# Reading a nanobody interface, swap by swap

The target is a DUF1795 domain-containing protein from Calditrichota.

Target sequence: MDYGNALLRRLREEQDKGIYADPRQKLYYVSHQEGEFQFQVRFQEVEKVGIVLDYISIAKEPPIQDVEEINRRLDEQADAVQKRITFLLEDFKLIEMDSQNKRAQLRSYPPYKEEDSRYYYEIVLDEGTRVHFQRYQYSSKQRRYEKVTSQMTVESFTRLINELTDILK

Starting nanobody, numbered sequentially along the chain: EVQLVESGGGVVQPGGSLRLSCAASGFTFSDYIMYWYRQAAGIERELIASINVYGFADYVDSVKGRFTISRDNSENTMYLQMNSLRAEDTGLYYCAAQDNGTIRDPLYWGQGTLVTVSS

Structure prediction before any mutation:
Amino acid sequence: MDYGNALLRRLREEQDKGIYADPRQKLYYVSHQEGEFQFQVRFQEVEKVGIVLDYISIAKEPPIQDVEEINRRLDEQADAVQKRITFLLEDFKLIEMDSQNKRAQLRSYPPYKEEDSRYYYEIVLDEGTRVHFQRYQYSSKQRRYEKVTSQMTVESFTRLINELTDILK
Amino acid sequence: EVQLVESGGGVVQPGGSLRLSCAASGFTFSDYIMYWYRQAAGIERELIASINVYGFADYVDSVKGRFTISRDNSENTMYLQMNSLRAEDTGLYYCAAQDNGTIRDPLYWGQGTLVTVSS
């Protein structure tokens, strides 16, 4: 199953309707189920070769109840993200493993720096069955974090989807 | 109506501890990034800690290791545990909230709680 290409076709279909789910932010929302995976994607634009992405969520059914299994999966998944998600501009580094809340945080490293701002991707692994992907900006002028869009090729997008789904298996 | 109410400020000696609380209402707390800022007299308000919707925290270097931010989504409350307090930690402490689903949305602010560290 090529989840990445299936999802990409779904994004293009939604954009072709020409109606934003969030007109203020010019975002399309896609919810797509394929096999055991539920995908949620928010994006501003998909073109022939590029995508302006806001957020990805992937969830595998069913949830896992056994805490020891969850923590073992989180360890393996965090390691897999660091080794396999290597085709974006920056590599990911595990920042925190929170075994009590069953989550792991990874960020791209080093952050991309531009004037007074630092930008990074963030991957959050959740309960051994979910992953969230988004990008943040830290602005030293405004002294706060802001969620921002990610620009990438559609090839990188489909590869990201395929790698993340394989990591969640 | 969005409301953020800080509490727990007070006077403490150097080396002491305080725990600040920020009670929130008027929005879905679990969808918001939460922040602590502080403002010393004559200085611009500075970010000192943040906690995202997943519970992961970031700190500025001057408080790292001494301060701990946390959130309780079931109580709509954020906390700041301040240990090993120093005179330079004296100031007005504000909580702030930002919708995680909204690009470039403005922050909502509390009114502040005063922390004084004096020997």

Every structure and every effect on binding here comes from computation, with nothing measured in a lab.

## CDR2 and the base of CDR3

What does the swap Y54T do? Binder Tyr54 rests against target Val124 and His132, and its backbone hydrogen-bonds to Arg103.

Result: Predicted affinity falls sharply. The variant cannot be placed reliably, so its contacts are unknown. Threonine may be too short to cover the surface under the ring.

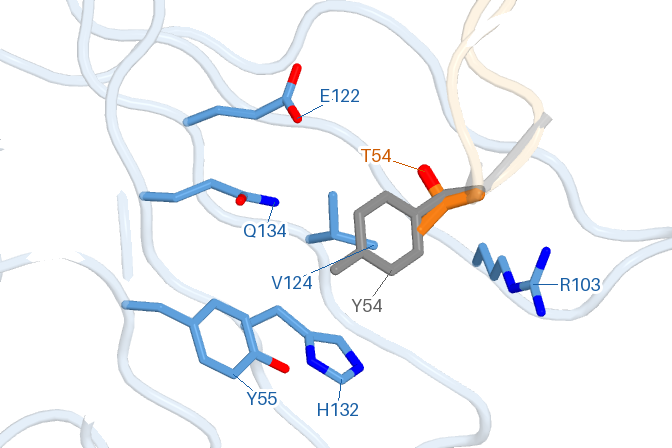
Y54T overlaid on the parent's pose near target Arg103, Val124 and His132, with the old side chain gray, the new one orange and the target blue. Here and below, any dashes link polar atoms that lie close in one sampled model; the description keeps to bonds found in a majority of the models.

How does L107E fare? Binder Leu107, in CDR3, lies against target Arg144.

Result: The swap is predicted to be very harmful, and no trustworthy pose emerges. Although glutamate can pair with arginine, this spot may depend on leucine's fit against the arginine's hydrocarbon stem.

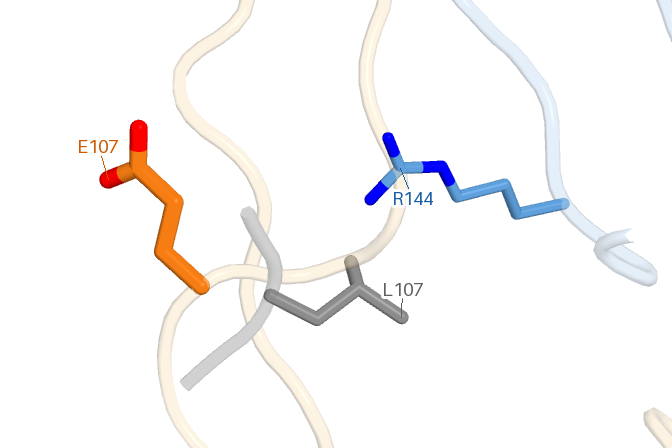
L107E overlaid on the parent's pose beside target Arg144.

What about F56M? Binder Phe56 sits on the target's strands, touching Glu96, Asp98, Arg103, Ala104, Gln105 and Val124.

Result: Computed binding goes down steeply, and the binder's placement is uncertain. Methionine is hydrophobic too, but a flexible chain probably cannot stand in for a broad, flat ring.

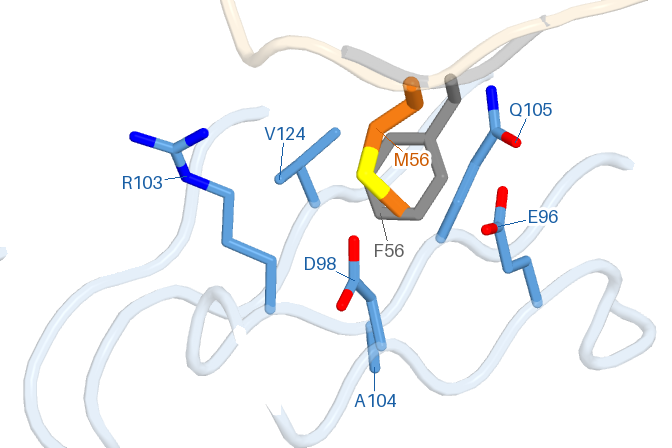
F56M among target Glu96, Asp98, Arg103, Gln105 and Val124.

And F56Q, which offers that same patch an amide?

Result: This is predicted to impair binding severely, again without a dependable pose. Both replacements suggest that the patch favors an aromatic face, despite its many polar residues.

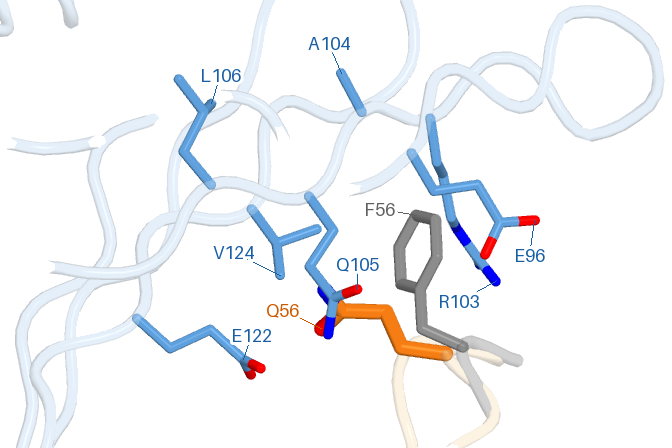
F56Q overlaid on the parent's pose near target Arg103, Gln105 and Val124.

## Along the CDR3 loop

What happens with G101T? Binder Gly101 makes a backbone hydrogen bond to Gln25, in a target loop.

Result: Predicted affinity rises, and G101T joins the parent sequence. Thr101 loses that bond and only grazes target Arg42 and Lys147, while binder Glu44 gains a salt bridge to target Arg143. The benefit may be indirect, through a shift in how the binder sits.

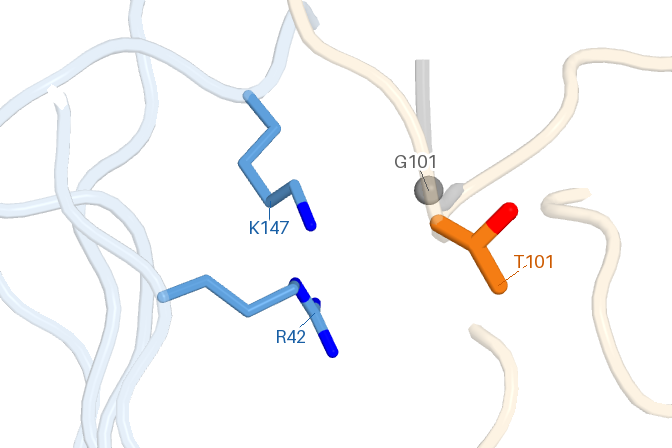
G101T with target Arg42 and Lys147.

What does R104Y do? Binder Arg104 forms a salt bridge with target Glu146, hydrogen-bonds to Gln137, leans on Val148 and pairs backbones with Lys147.

Result: The variant is inferior by the score. Tyrosine merely brushes Glu146 and Lys147, and the loss of charge pairing and hydrogen bonds is the likely cost.

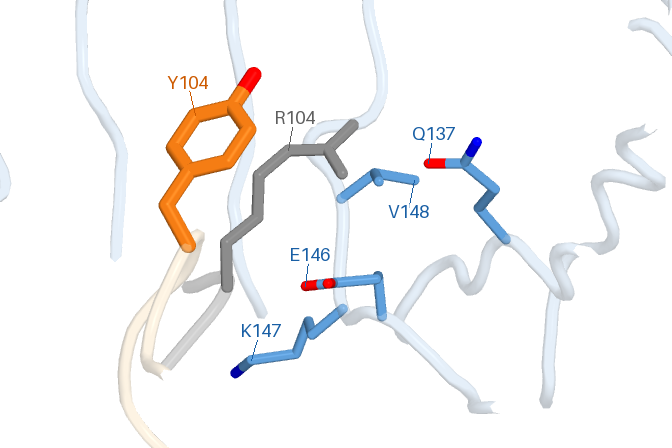
R104Y with target Gln137, Glu146, Lys147 and Val148.

How does T102E fare? Binder Thr102 rests against target Gln25.

Result: The swap is predicted to be helpful and is carried forward. Glu102 keeps that contact, hydrogen-bonds to Gln25 and forms a salt bridge with target Arg24, while binder Thr101 regains the backbone bond to Gln25. These gains seem to outweigh repulsion from nearby target Asp22.

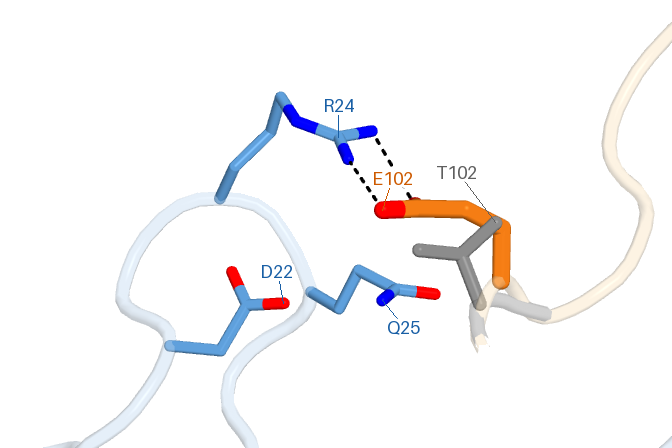
T102E with target Asp22, Arg24 and Gln25.

What about R104F? In the updated parent, binder Arg104 still engages target Gln137, Glu146, Lys147 and Val148.

Result: Predicted affinity falls a long way. Phenylalanine keeps only a packing contact with Glu146, and binder Tyr54 loses a hydrogen bond it had acquired to target Gln134. As with tyrosine, a ring seems a poor substitute for arginine's charge and reach.

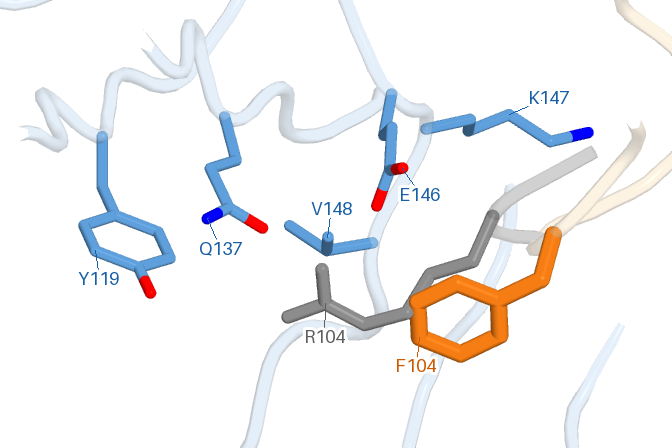
R104F with target Gln137, Glu146, Lys147 and Val148.

What follows from N100Y? Binder Asn100 hydrogen-bonds to target Tyr136 and, through its backbone, to Lys147.

Result: Computed binding goes down. Tyr100 touches and hydrogen-bonds to target Gln134 and Tyr136, but the Lys147 bond disappears, and binder Ile103 leaves target Leu27 and Asp54. The bulky ring may win its contacts by displacing the loop.

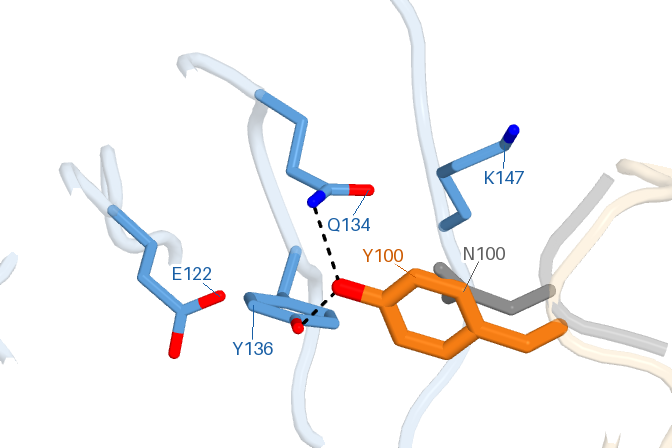
N100Y with target Gln134, Tyr136 and Lys147.

And N100D, which puts a charge on the residue bonded to target Tyr136 and Lys147?

Result: The swap is predicted to be harmless but brings no gain, so Asn100 stays. Aspartate keeps both bonds, probably because its shape is so close to asparagine's.

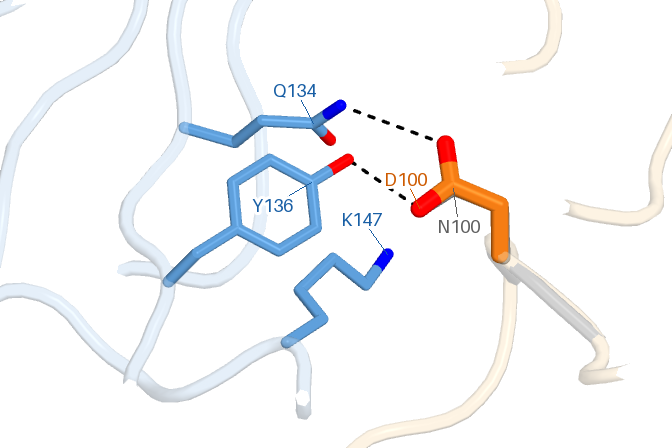
N100D with target Gln134, Tyr136 and Lys147.

## Against the target's strands

What does Y54M do? At this step, binder Tyr54 contacts target Val124 and His132 and hydrogen-bonds to Arg103 and Gln134.

Result: It is predicted to impair binding greatly. Methionine keeps the backbone bond and touches target Arg103, Val124 and Asp126, but loses His132 and Gln134. Binder Phe56 also slips off Val124, suggesting that the ring at 54 helps seat its neighbor.

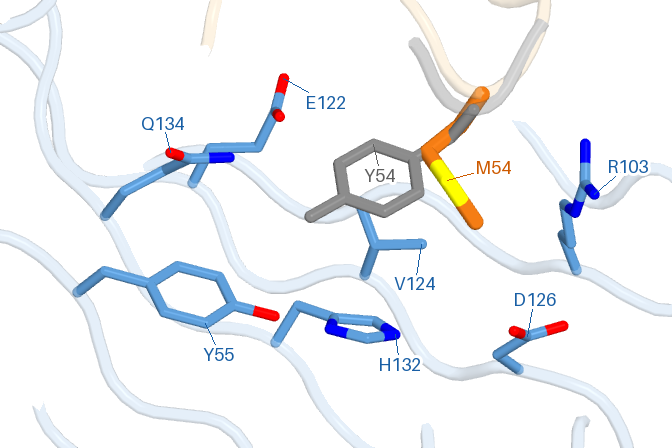
Y54M with target Arg103, Val124, Asp126, His132 and Gln134.

How does L107F fare, with a ring replacing the binder leucine that lies on target Arg144?

Result: The variant is far inferior by the score. Phenylalanine still meets Arg144, so the local contact does not explain the drop. Binder Glu102 loses its hydrogen bond to target Gln25, hinting that the extra bulk shifts CDR3.

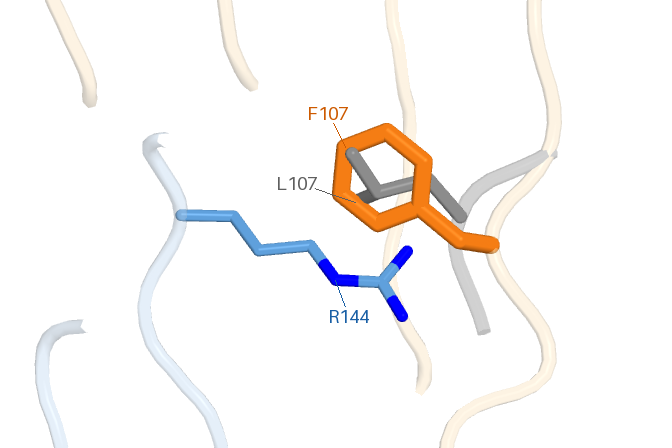
L107F beside target Arg144.

## CDR3 near target Gln25

What happens with T101M? Binder Thr101 holds target Gln25 through a backbone hydrogen bond.

Result: Predicted affinity is about level, and the parent sequence keeps threonine. Methionine preserves the bond, which needs no particular side chain, and adds a contact with target Arg42 that apparently counts for little.

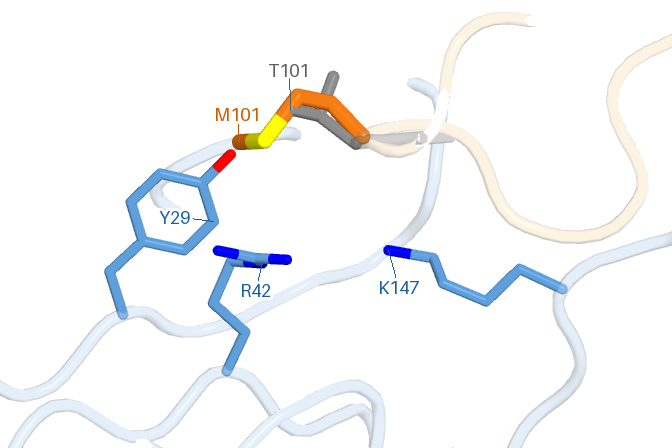
T101M with target Tyr29, Arg42 and Lys147.

What about I103T? Binder Ile103 touches target Leu27 and Asp54, and its backbone bonds to Gln25.

Result: The swap is predicted to improve binding and enters the parent sequence. Thr103 trades those contacts for one with target Lys147. Binder Tyr35 and Gln98 now meet target Arg144, and Gln98 hydrogen-bonds to Glu146. Some links are lost, including binder Tyr54 to Gln134 and binder Asn100 to Lys147. The smaller residue may let CDR3 settle differently along the strand.

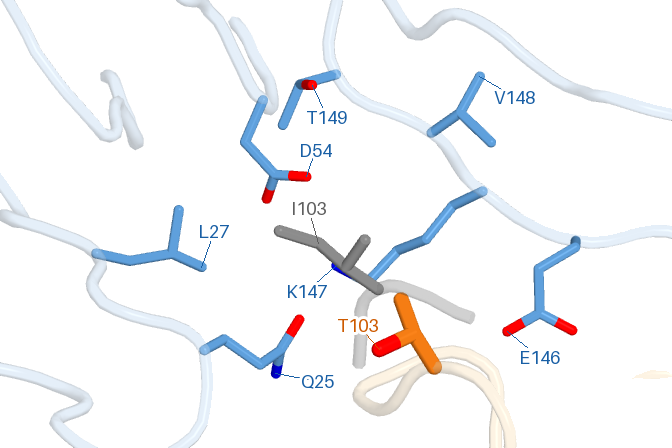
I103T with target Gln25, Leu27, Asp54 and Lys147.

## Across the three CDRs

What does Y35F do? Binder Tyr35, in CDR1, lies against target Arg144 and hydrogen-bonds to the backbone of Tyr145.

Result: Computed binding goes down sharply. Phe35 touches Tyr145 but lacks the hydroxyl for that bond, and binder Gln98 loses its hold on target Arg144 and Tyr145. The hydroxyl probably anchors this part of the interface.

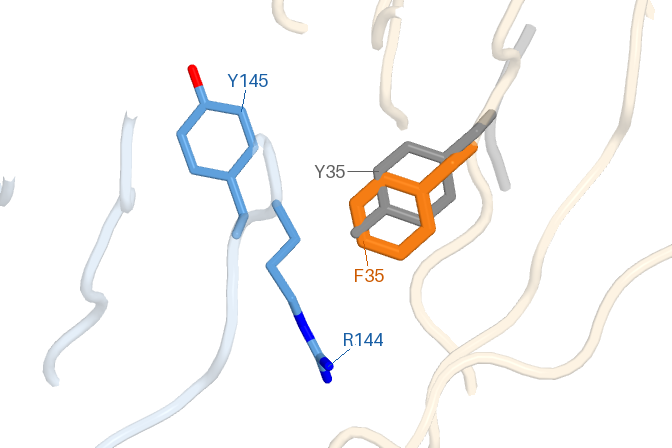
Y35F with target Arg144 and Tyr145.

How does the charge reversal E102R fare? Binder Glu102 pairs with target Arg24, hydrogen-bonds to Gln25 and sits near Asp22.

Result: It is predicted to be strongly harmful. Arginine forms a salt bridge with Asp22 and touches Gln25, but gives up both of glutamate's bonds. Arg24 appears to be the more useful partner, and it may repel the new positive charge.

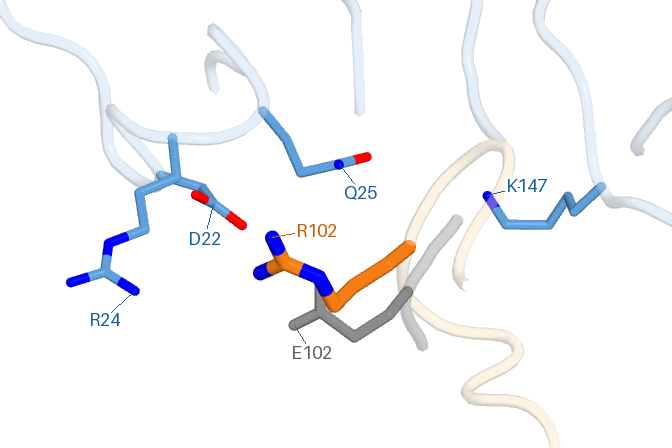
E102R with target Asp22, Arg24 and Gln25.

What follows from Y54F? Binder Tyr54 still rests on target Val124 and His132, with its backbone bonded to Arg103.

Result: Predicted affinity falls, so tyrosine stays. Phenylalanine retains all these contacts, which leaves the loss unexplained. The penalty is milder than for threonine or methionine in their parents, suggesting that the ring does much of the work and the hydroxyl adds something.

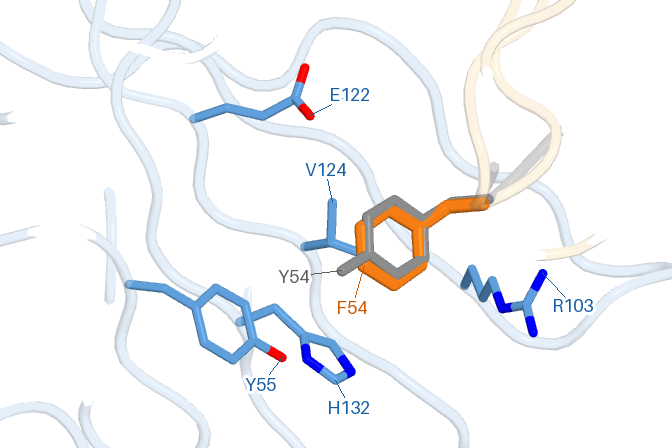
Y54F with target Arg103, Val124 and His132.

## The whole interface

The best design in the series carries G101T, T102E and I103T. It is far superior to the start by the score, and its interface is modelled with moderate confidence.

Final sequence: EVQLVESGGGVVQPGGSLRLSCAASGFTFSDYIMYWYRQAAGIERELIASINVYGFADYVDSVKGRFTISRDNSENTMYLQMNSLRAEDTGLYYCAAQDNTETRDPLYWGQGTLVTVSS

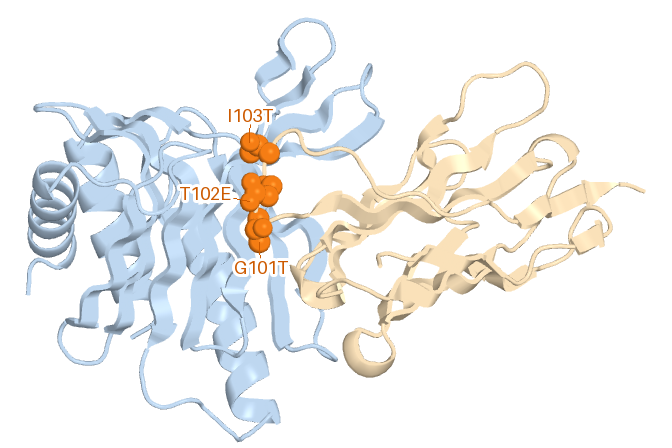
The final complex, with the target pale blue, the binder pale orange and side chains that differ from the start as orange spheres.

The predictions favor two aromatic residues from CDR2 on the target's strands: tyrosine at 54, over Val124 and His132, and phenylalanine at 56. Along the target strand from Arg143 to Lys147, they favor the binder's hydroxyl-bearing Tyr35, a leucine at 107 and an arginine at 104, although Arg104 keeps only a backbone bond to Glu146 in the final model.

In the middle of CDR3, the predicted preference is for a compact asparagine or aspartate at 100, threonine or methionine over glycine at 101, glutamate at 102 to meet target Arg24, and threonine over isoleucine at 103. The predictions argue against removing either CDR2 ring, dropping the hydroxyl at 35 or 54, placing rings at 100, 104 or 107, and adding charges such as Glu107 or Arg102 just because an opposite charge lies nearby.